# Nanobody edits against protease inhibitor Inh

The target was protease inhibitor Inh from an unclassified Variovorax.

Target sequence: MNRMPMLCLIAFTALNCDAQTEALDGAWVAKWNAPNGTGREAKVAIKGEQGTWKMATSRMNREDPCNGNPIPFDVSKSDEGVAFAMSPSKGMAGCGQDYTLKMKKVDDKTMEGSFRDGRTFTVTRQ

Starting nanobody, numbered sequentially along the chain: QVQLVESGGGLVQVGGSLRLSCVVSGSIFRFGGVGWYRQAPGKRREMVADISTSGSTNYAGSVKGRFTISRDNAKKTSYLQMNNVKPEDTGVYYCRLDLFHDYWGQGTQVTVSS

Modelled complex:
């Protein structure tokens, strides 16, 4: 009967990797305000180091090529916080250039960040 | 690269009129609503007017009845007609293309003098 040290080592290493990988997994909702005060939201799904951002339609963005389609992103974590490396160029034609959203965890269910223009957004676990 | 360029700003006397233009250098103009915003010294940037791709408009209460927003899709241009201007209309006026991406112009100064 083979010794369990290889299985225990693999299981121990896998446990540590799983805990780190699954910290952000799940469904989230991003919320912010447009400059005119109108509420905006996006459905966010994260699995591992990848996710999607699906923006809800509004009166002003109905014909936006990014509208209603999932925008893929890569997730990275550091001591500074969480980053979504957004790839709209991979999601749909005409949805513009890639960019990064930076945020910090506020608690287990909430992350907060700011767009380039200073407007804040929240990302809340569902 | 998409650029928004405002023009038509300058000095105008109280009660006068001024027409601002925002020209967009890209075909994405037709996809987004246009907003005009202004920032007075020491104040936060505030919405003035917006117009959707279908032509529906909204105005801030302080400018309603005096300002008119319009758009010309063929020229990729939005206009802000400012009539009966007041000292409180002084500020830098910015146009914004309201899309997923944040597209702003550099601004044009409007100064209302007595």
């Amino acid at each position: 009967m083979n010794r369990m040290p290889m299985l225990c080592l693999i299981a121990f290493t896998a446990l540590n990797c799983d805990a780190q990988t699954e910290a952000l997994d799940g469904a989230w909702v991003a919320k912010w305000n447009a400059p005119n005060g109108t509420g905006r939201e996006a459905k966010v799904a994260i699995k591992g180091e990848q996710g999607t951002w699906k923006m809800a339609t509004s009166r002003m963005n109905r014909e936006d090529p990014c509208n209603g389609n999932p925008i893929p992103f890569d997730v990275s974590k550091s001591d500074e916080g969480v980053a979504f490396a957004m790839s709209p160029s991979k999601g749909m034609a005409g949805c513009g250039q890639d960019y990064t959203l930076k945020m910090k965890k506020v608690d287990d269910k909430t992350m907060e960040g700011s767009f380039r223009d200073g407007r804040t957004f929240t990302v809340t676990r569902q | 690269q998409v650029q928004l360029v405002e023009s038509g700003g300058g000095l105008v006397q109280v009660g006068g009129s001024l027409r601002l233009s925002c020209v967009v250098s890209g075909s994405i103009f037709r996809f987004g609503g246009v907003g005009w915003y202004r920032q007075a010294p020491g104040k936060r940037r505030e919405m003035v007017a917006d117009i959707s791709t279908s032509g529906s408009t909204n105005y801030a209460g302080s400018v309603k009845g005096r300002f008119t927003i319009s758009r010309d899709n063929a020229k990729k241009t939005s206009y802000l007609q400012m009539n009966n201007v007041k000292p409180e209309d002084t500020g830098v006026y910015y146009c914004r293309l309201d899309l997923f991406h944040d597209y702003w112009g550099q601004g044009t100064q409007v100064t209302v003098s007595s």

All structures and binding outcomes here were computed, and no laboratory measurement backs them.

## Trial 1: T57G/D98E/F100Q

T57G changed the binder's CDR2 loop, and D98E and F100Q changed CDR3. The starting design could not be placed reliably on the target, so the old residues had no assignable contacts. The variant's predicted binding was judged better, and it became the incumbent.

Glu98 formed a salt bridge with target Arg40, hydrogen-bonded to Ser58 and lay against Met60. Gln100 met target Met55 and Cys66 and hydrogen-bonded to Asp64 and Asn67, while Gly57 only grazed target Arg59. The CDR3 contacts plausibly anchored the binder, though no edit was isolated.

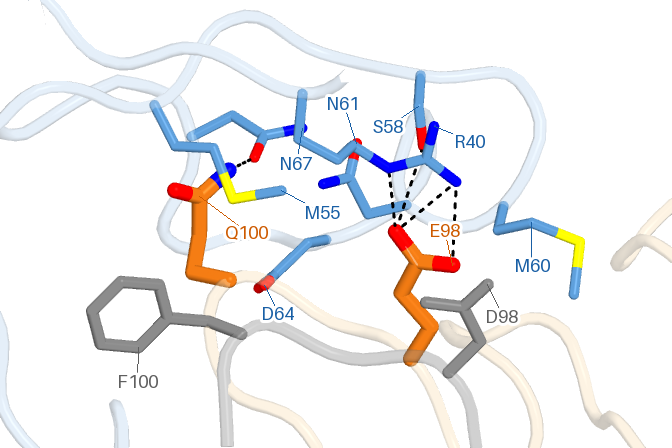
F100Q and D98E near target Arg40, Met60, Asp64 and Asn67, with old side chains gray, new ones orange and target residues blue. Throughout, dashed lines are the polar contacts of just the one model drawn; the text follows the consensus of the predictions, so the two can differ.

## Trial 2: G33S/S52F/L99A

Binder Gly33 in CDR1 shared a backbone hydrogen bond with target Met60, Ser52 in CDR2 touched target Arg59, and Leu99 in CDR3 touched target Asp64. Once these edits were in the sequence, predicted affinity was far lower.

No reliable pose remained. Added bulk at 33 or 52, or lost packing at 99, could each have been responsible.

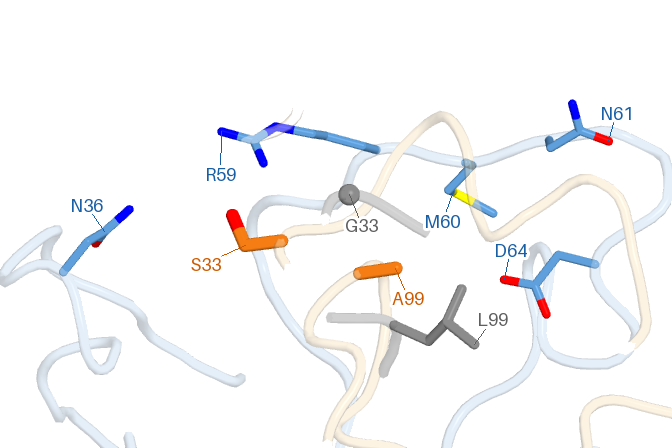
L99A and G33S with target Arg59, Met60 and Asp64.

## Trial 3: D50H

Binder Asp50 in CDR2 made a salt bridge with target Arg59, hydrogen-bonded to Asn36 and touched Met60. The variant was predicted to associate far less readily than the incumbent.

This single edit left the binding position uncertain. Histidine is larger and lacks the negative charge, so the site beside target Arg59 probably needed a compact acid.

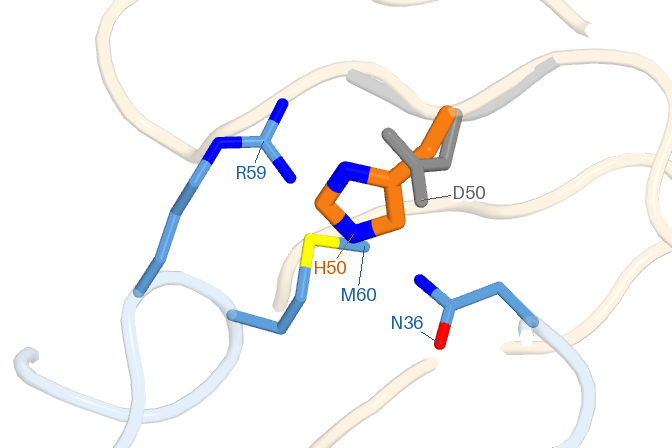
D50H laid onto the earlier design's pose, with target Asn36, Arg59 and Met60.

## Trial 4: T53Y/H101I

Binder Thr53 in CDR2 rested against target Glu63, and His101 in CDR3 against target Tyr99. Compared with the incumbent, the variant's computed binding was far better, and both edits were carried forward.

The pose shifted. Tyr53 spread across target Glu63, Asp64 and Pro65 and made a backbone hydrogen bond with Met60, while binder Gly33 lost its own bond to that residue. Ile101 touched target Tyr99 and Phe115. Binder Phe31 left target Glu63 and Pro65, and binder Arg30 reached target Cys66 and Gly94. The broad ring and the nonpolar isoleucine may both have improved the fit.

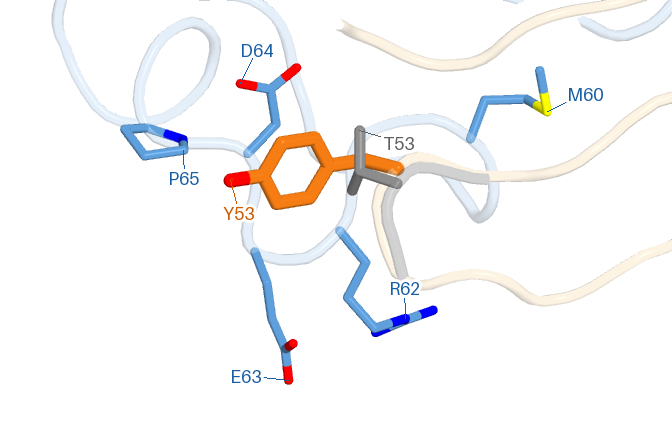
T53Y with target Met60, Glu63, Asp64 and Pro65, the old binder laid onto the new pose.

## Trial 5: R96L

Binder Arg96, at the base of CDR3, touched target Pro35 and sat near the like charge of target Arg40. With leucine in place, predicted affinity was higher, and this variant became the incumbent.

Leu96 kept the proline contact, probably offering it a suitable nonpolar surface while removing the repulsion. Binder Leu99 gained target Cys95, and binder Tyr103 gained a hydrogen bond to the backbone of target Gln97, although binder Ile101 lost target Phe115.

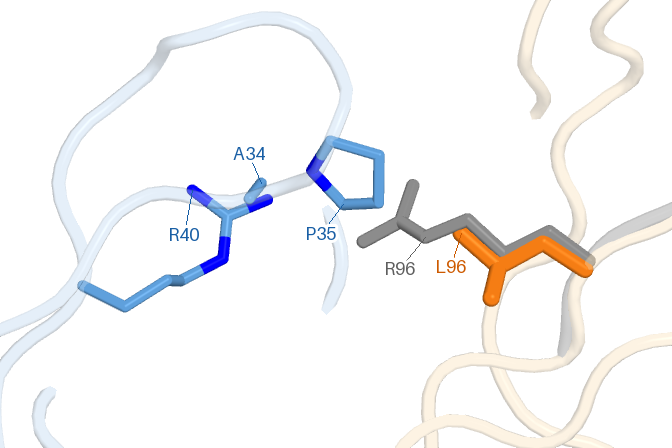
R96L with target Ala34, Pro35 and Arg40.

## Trial 6: Y53P/Q100F/I101D

Binder Tyr53 covered target Glu63 to Pro65, and Ile101 touched target Tyr99. Binder Gln100 lay among target Cys66, Ile71, Pro88 and Cys95, hydrogen-bonding to the Cys66 backbone. In the prediction, the variant associated far less readily.

Phe100 reached more nonpolar residues, including target Trp53 and Met86, and Asp101 formed a salt bridge with target Arg116. However, Pro53, which has no backbone NH, lost the bond to target Met60, and binder Arg30 lost target Cys66 and Ala93. The new contacts apparently did not compensate.

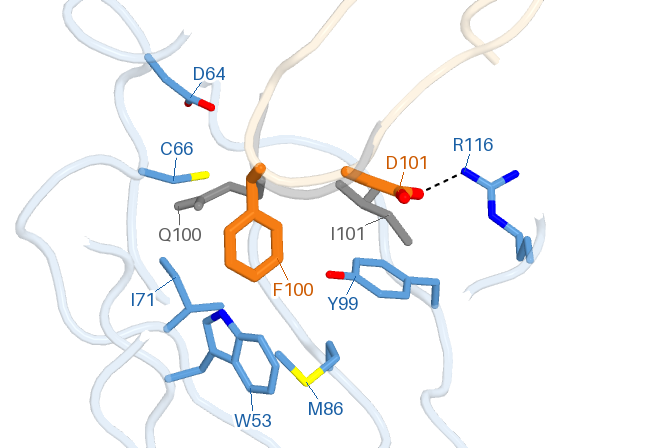
Q100F and I101D with target Trp53, Cys66, Met86, Tyr99 and Arg116.

## Trial 7: Y53K/G57P

In CDR2, Tyr53 held its backbone bond with target Met60, and Gly57 only brushed target Arg59. The variant's modelled binding was judged far worse than the incumbent's.

Lys53 contacted only target Glu63, hydrogen-bonding to its backbone, and Pro57 remained marginal. Binder Arg30 lost target Cys66, Ala93 and Gly94. Either removing the ring or stiffening the loop could have unsettled the interface.

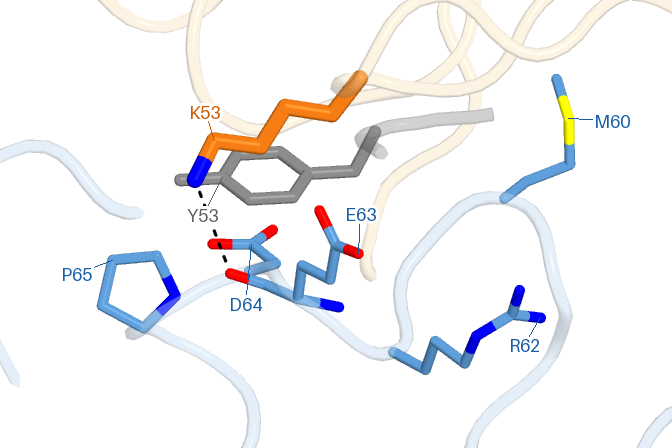
Y53K with target Met60, Glu63, Asp64 and Pro65.

## Trial 8: S54R/Y103F

Binder Ser54 in CDR2 skimmed target Arg62 and Glu63, while Tyr103 in CDR3 hydrogen-bonded to the backbone of target Gln97. Once both were replaced, expected affinity was far lower.

Arg54 gained a salt bridge with target Glu63. Phe103 still touched target Gln97 but, lacking a hydroxyl, lost the hydrogen bond. Binder Arg30 also lost its bond to target Ala93, and binder Leu99 left target Cys95. These losses may have outweighed the new charge pair.

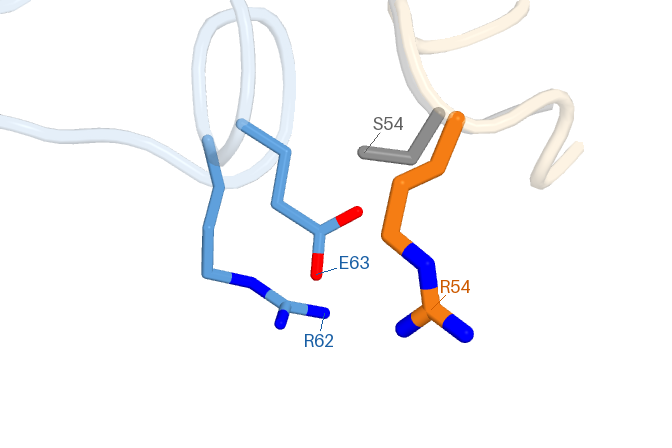
S54R with target Arg62 and Glu63.

## Trial 9: F29N/G33I/Q100I

In CDR1, Phe29 lay against target Ala93 and Gly94, and Gly33 now only grazed target Met60. Binder Gln100 combined packing with hydrogen bonds to target Cys66 and Tyr99. The variant was predicted to bind far less readily.

Asn29 made a backbone bond with target Gly94, Ile33 pressed against target Met60, and Ile100 kept only target Ile71 and Pro88. Binder Asp50 lost its salt bridge with target Arg59. Crowding at 33 and lost polarity at 100 were both plausible causes.

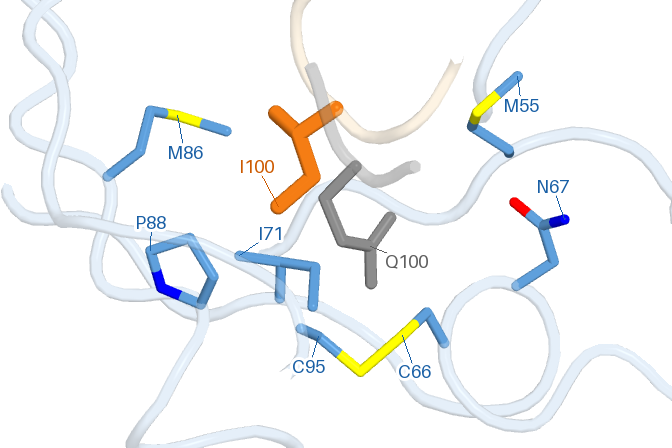
Q100I with target Cys66, Ile71, Pro88 and Cys95.

## Trial 10: Y53T/L96Y

Binder Tyr53 spanned target Glu63 to Pro65, and Leu96 sat against target Pro35. Set against the incumbent, the variant's predicted binding was worse.

The restored Thr53 hardly reached target Glu63, while Tyr96 kept the proline contact. Binder Gly33 regained its bond with target Met60 and binder Arg30 lost contacts, suggesting a drift toward the earlier pose. The two edits could not be separated.

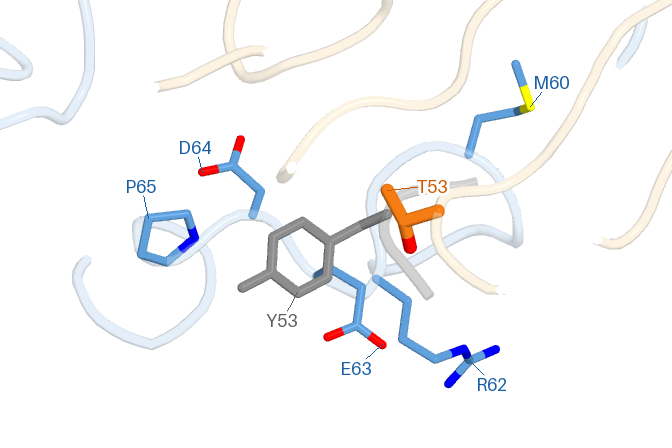
Y53T with target Met60, Glu63, Asp64 and Pro65.

## Trial 11: Y53R

This edit alone replaced binder Tyr53, with its backbone bond to target Met60 and its ring along Glu63, Asp64 and Pro65. With arginine there, computed affinity was lower.

Arg53 touched only target Glu63 and formed no salt bridge. Binder Ser54 gained a hydrogen bond to that glutamate, but binder Arg30 lost target Ala93 and Gly94. Despite its acidic residues, this patch seemed to suit a broad ring better than a positive charge.

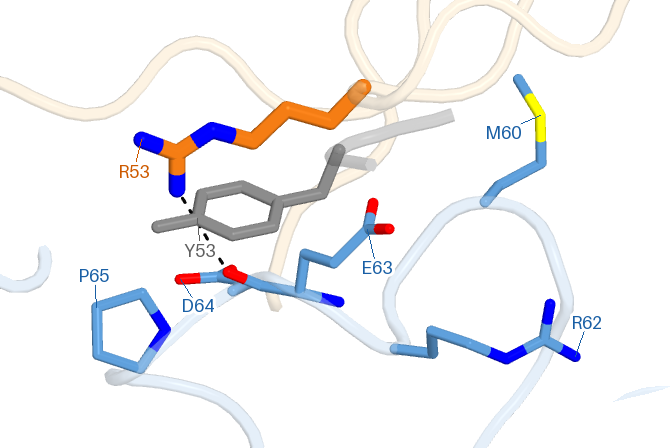
Y53R with target Met60, Glu63, Asp64 and Pro65.

## Trial 12: D50Y/L99F

Binder Asp50 paired with target Arg59 and Asn36, and Leu99 lay against target Cys66 and Cys95. The modelled variant associated far less readily than the incumbent.

It adopted a different pose, with Tyr50 against target Pro35 and Asn36 and Phe99 against target Asp64. The lost salt bridge echoed D50H, though the ring at 99 may also have contributed.

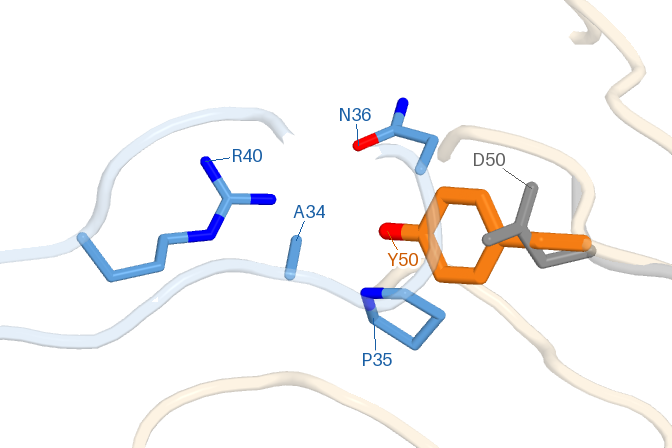
D50Y with target Pro35, Asn36 and Arg40, the old binder laid onto the new pose.

## Trial 13: G33E/S56I/Y103L

Binder Gly33 lay just within reach of target Met60. Ser56 in CDR2 hydrogen-bonded to target Arg59 through both backbone and side chain, and Tyr103 bonded to target Gln97. The variant's computed binding was rated far worse.

Glu33 pressed on target Met60, while neither Ile56 nor Leu103 held a stable target contact. Lost hydrogen bonds and crowding at 33 were both possible explanations.

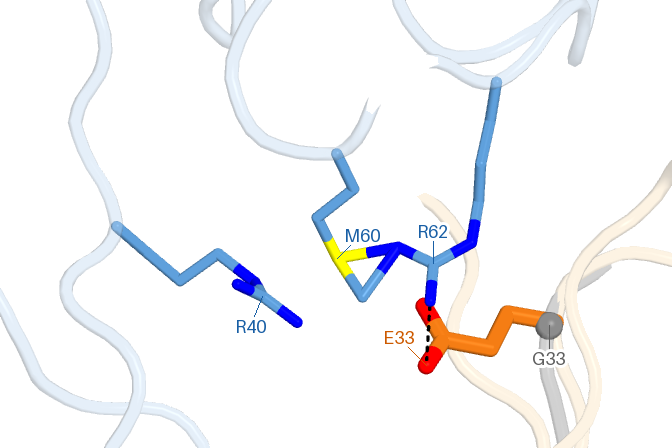
G33E with target Arg40, Met60 and Arg62.

## Trial 14: F29V/S56Y

Binder Phe29 covered target Ala93 and Gly94, and Ser56 hydrogen-bonded to target Arg59. After both edits, predicted affinity was about unchanged, and the incumbent stayed.

Val29 only brushed target Gly94. Tyr56 kept the backbone bond to target Arg59 without the side-chain one, and binder Ser54 gained a bond to target Glu63. Neither original side chain seemed essential, although offsetting effects were possible.

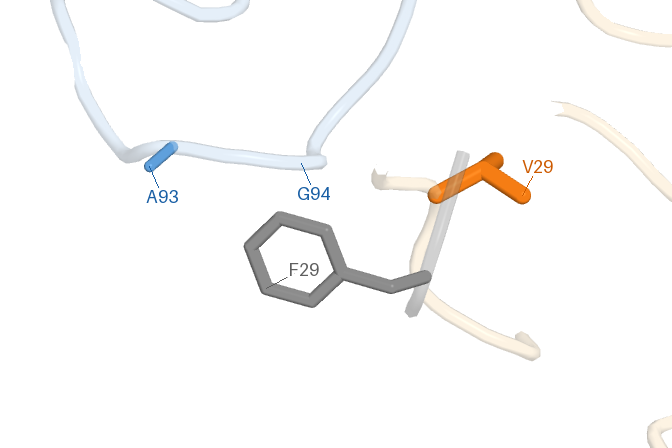
F29V with target Ala93 and Gly94.

## Trial 15: S52F

Binder Ser52 was tucked against target Arg59 and Met60. The variant was expected to associate far less readily than the incumbent.

Phe52 touched the same residues, but binder Arg30 lost target Cys66, Ala93 and Gly94 and picked up Pro65. The ring probably did not fit without displacing CDR1, which may also help explain trial 2.

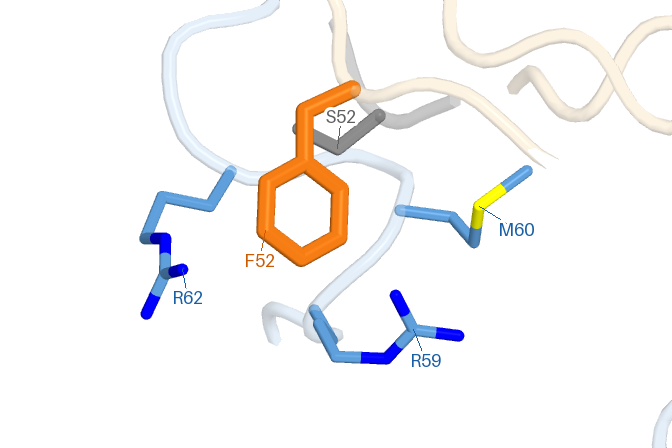
S52F with target Arg59, Met60 and Arg62.

## Trial 16: L99F

Binder Leu99 rested against target Cys66 and Cys95. On comparison with the incumbent, the variant's predicted binding was worse.

Phe99 kept both cysteine contacts, but binder Gln100 lost its packing against target Cys66, and binder Arg30 its bond to target Ala93. Both side chains are nonpolar, so size or shape was the likely problem.

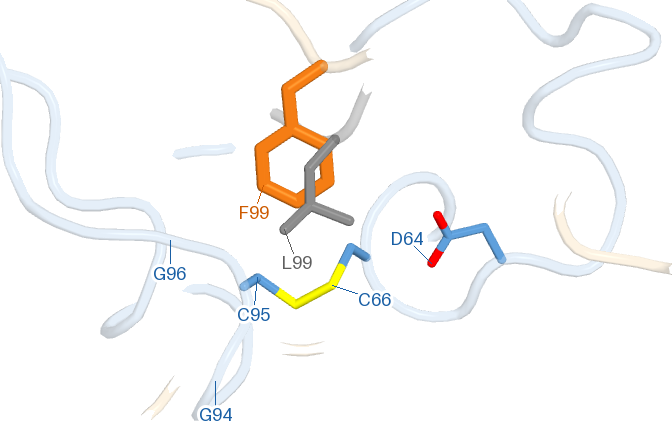
L99F with target Cys66, Gly94 and Cys95.

## Trial 17: L96Q

Binder Leu96 lay against target Pro35. Once glutamine replaced it, modelled affinity was lower.

Gln96 still touched the proline, and binder Gln1 lost target Gln97. These contacts explained little, but a polar amide may suit the proline ring less well than leucine does. Being uncharged was apparently not enough here.

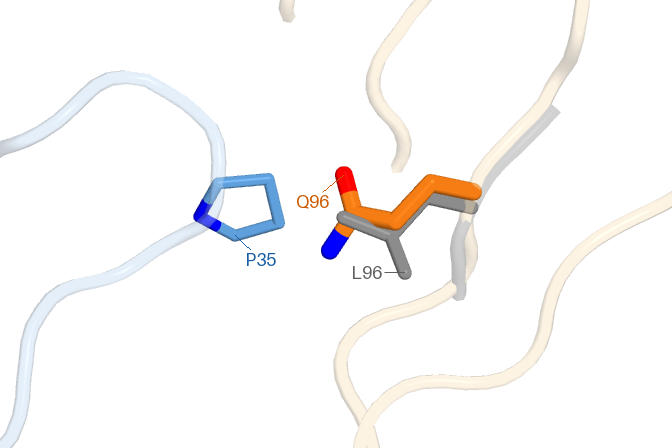
L96Q with target Pro35.

## The best design

The trial 5 variant, carrying T53Y/T57G/R96L/D98E/F100Q/H101I, was the best overall. It had a confidently modelled interface and was predicted to bind far better than the starting nanobody.

Final sequence: QVQLVESGGGLVQVGGSLRLSCVVSGSIFRFGGVGWYRQAPGKRREMVADISYSGSGNYAGSVKGRFTISRDNAKKTSYLQMNNVKPEDTGVYYCLLELQIDYWGQGTQVTVSS

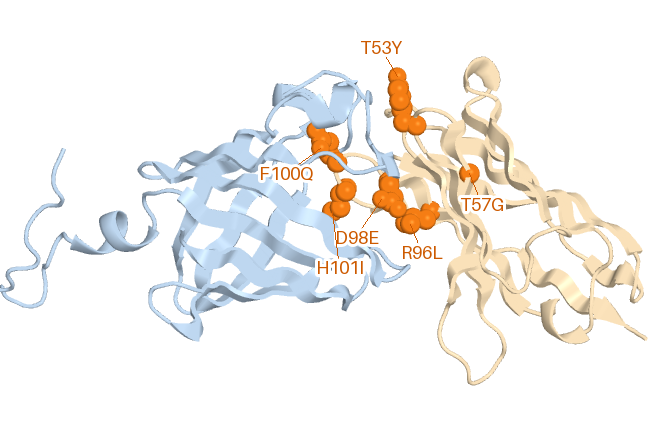
The whole final complex, with the target pale blue, the binder pale orange and side chains that differ from the start as orange spheres.

## What this target wants from a binder

In CDR2, the predictions favored an acid at binder position 50 to pair with target Arg59, a small residue at 52 beside target Arg59 and Met60, and tyrosine at 53 along target Glu63 to Pro65. In CDR3, they favored leucine at 96 against target Pro35 and at 99 against target Cys66 and Cys95. Single edits supported each of these preferences.

Evidence came only from combined edits for binder Glu98 facing target Arg40, Gln100 bonding to target Cys66, Ile101 against target Tyr99, Tyr103 bonding to target Gln97, and glycine at 33. Binder Arg30 was never edited, but many weaker predicted binders lost its bond to target Ala93. Positions 29 and 56 appeared more tolerant.

The predictions argued against rings at binder positions 50, 52 and 99, arginine at 53, and arginine or glutamine at 96. They also gave little reason to pursue new salt bridges or extra nonpolar contacts at the expense of the existing hydrogen bonds and the fit between neighboring loops.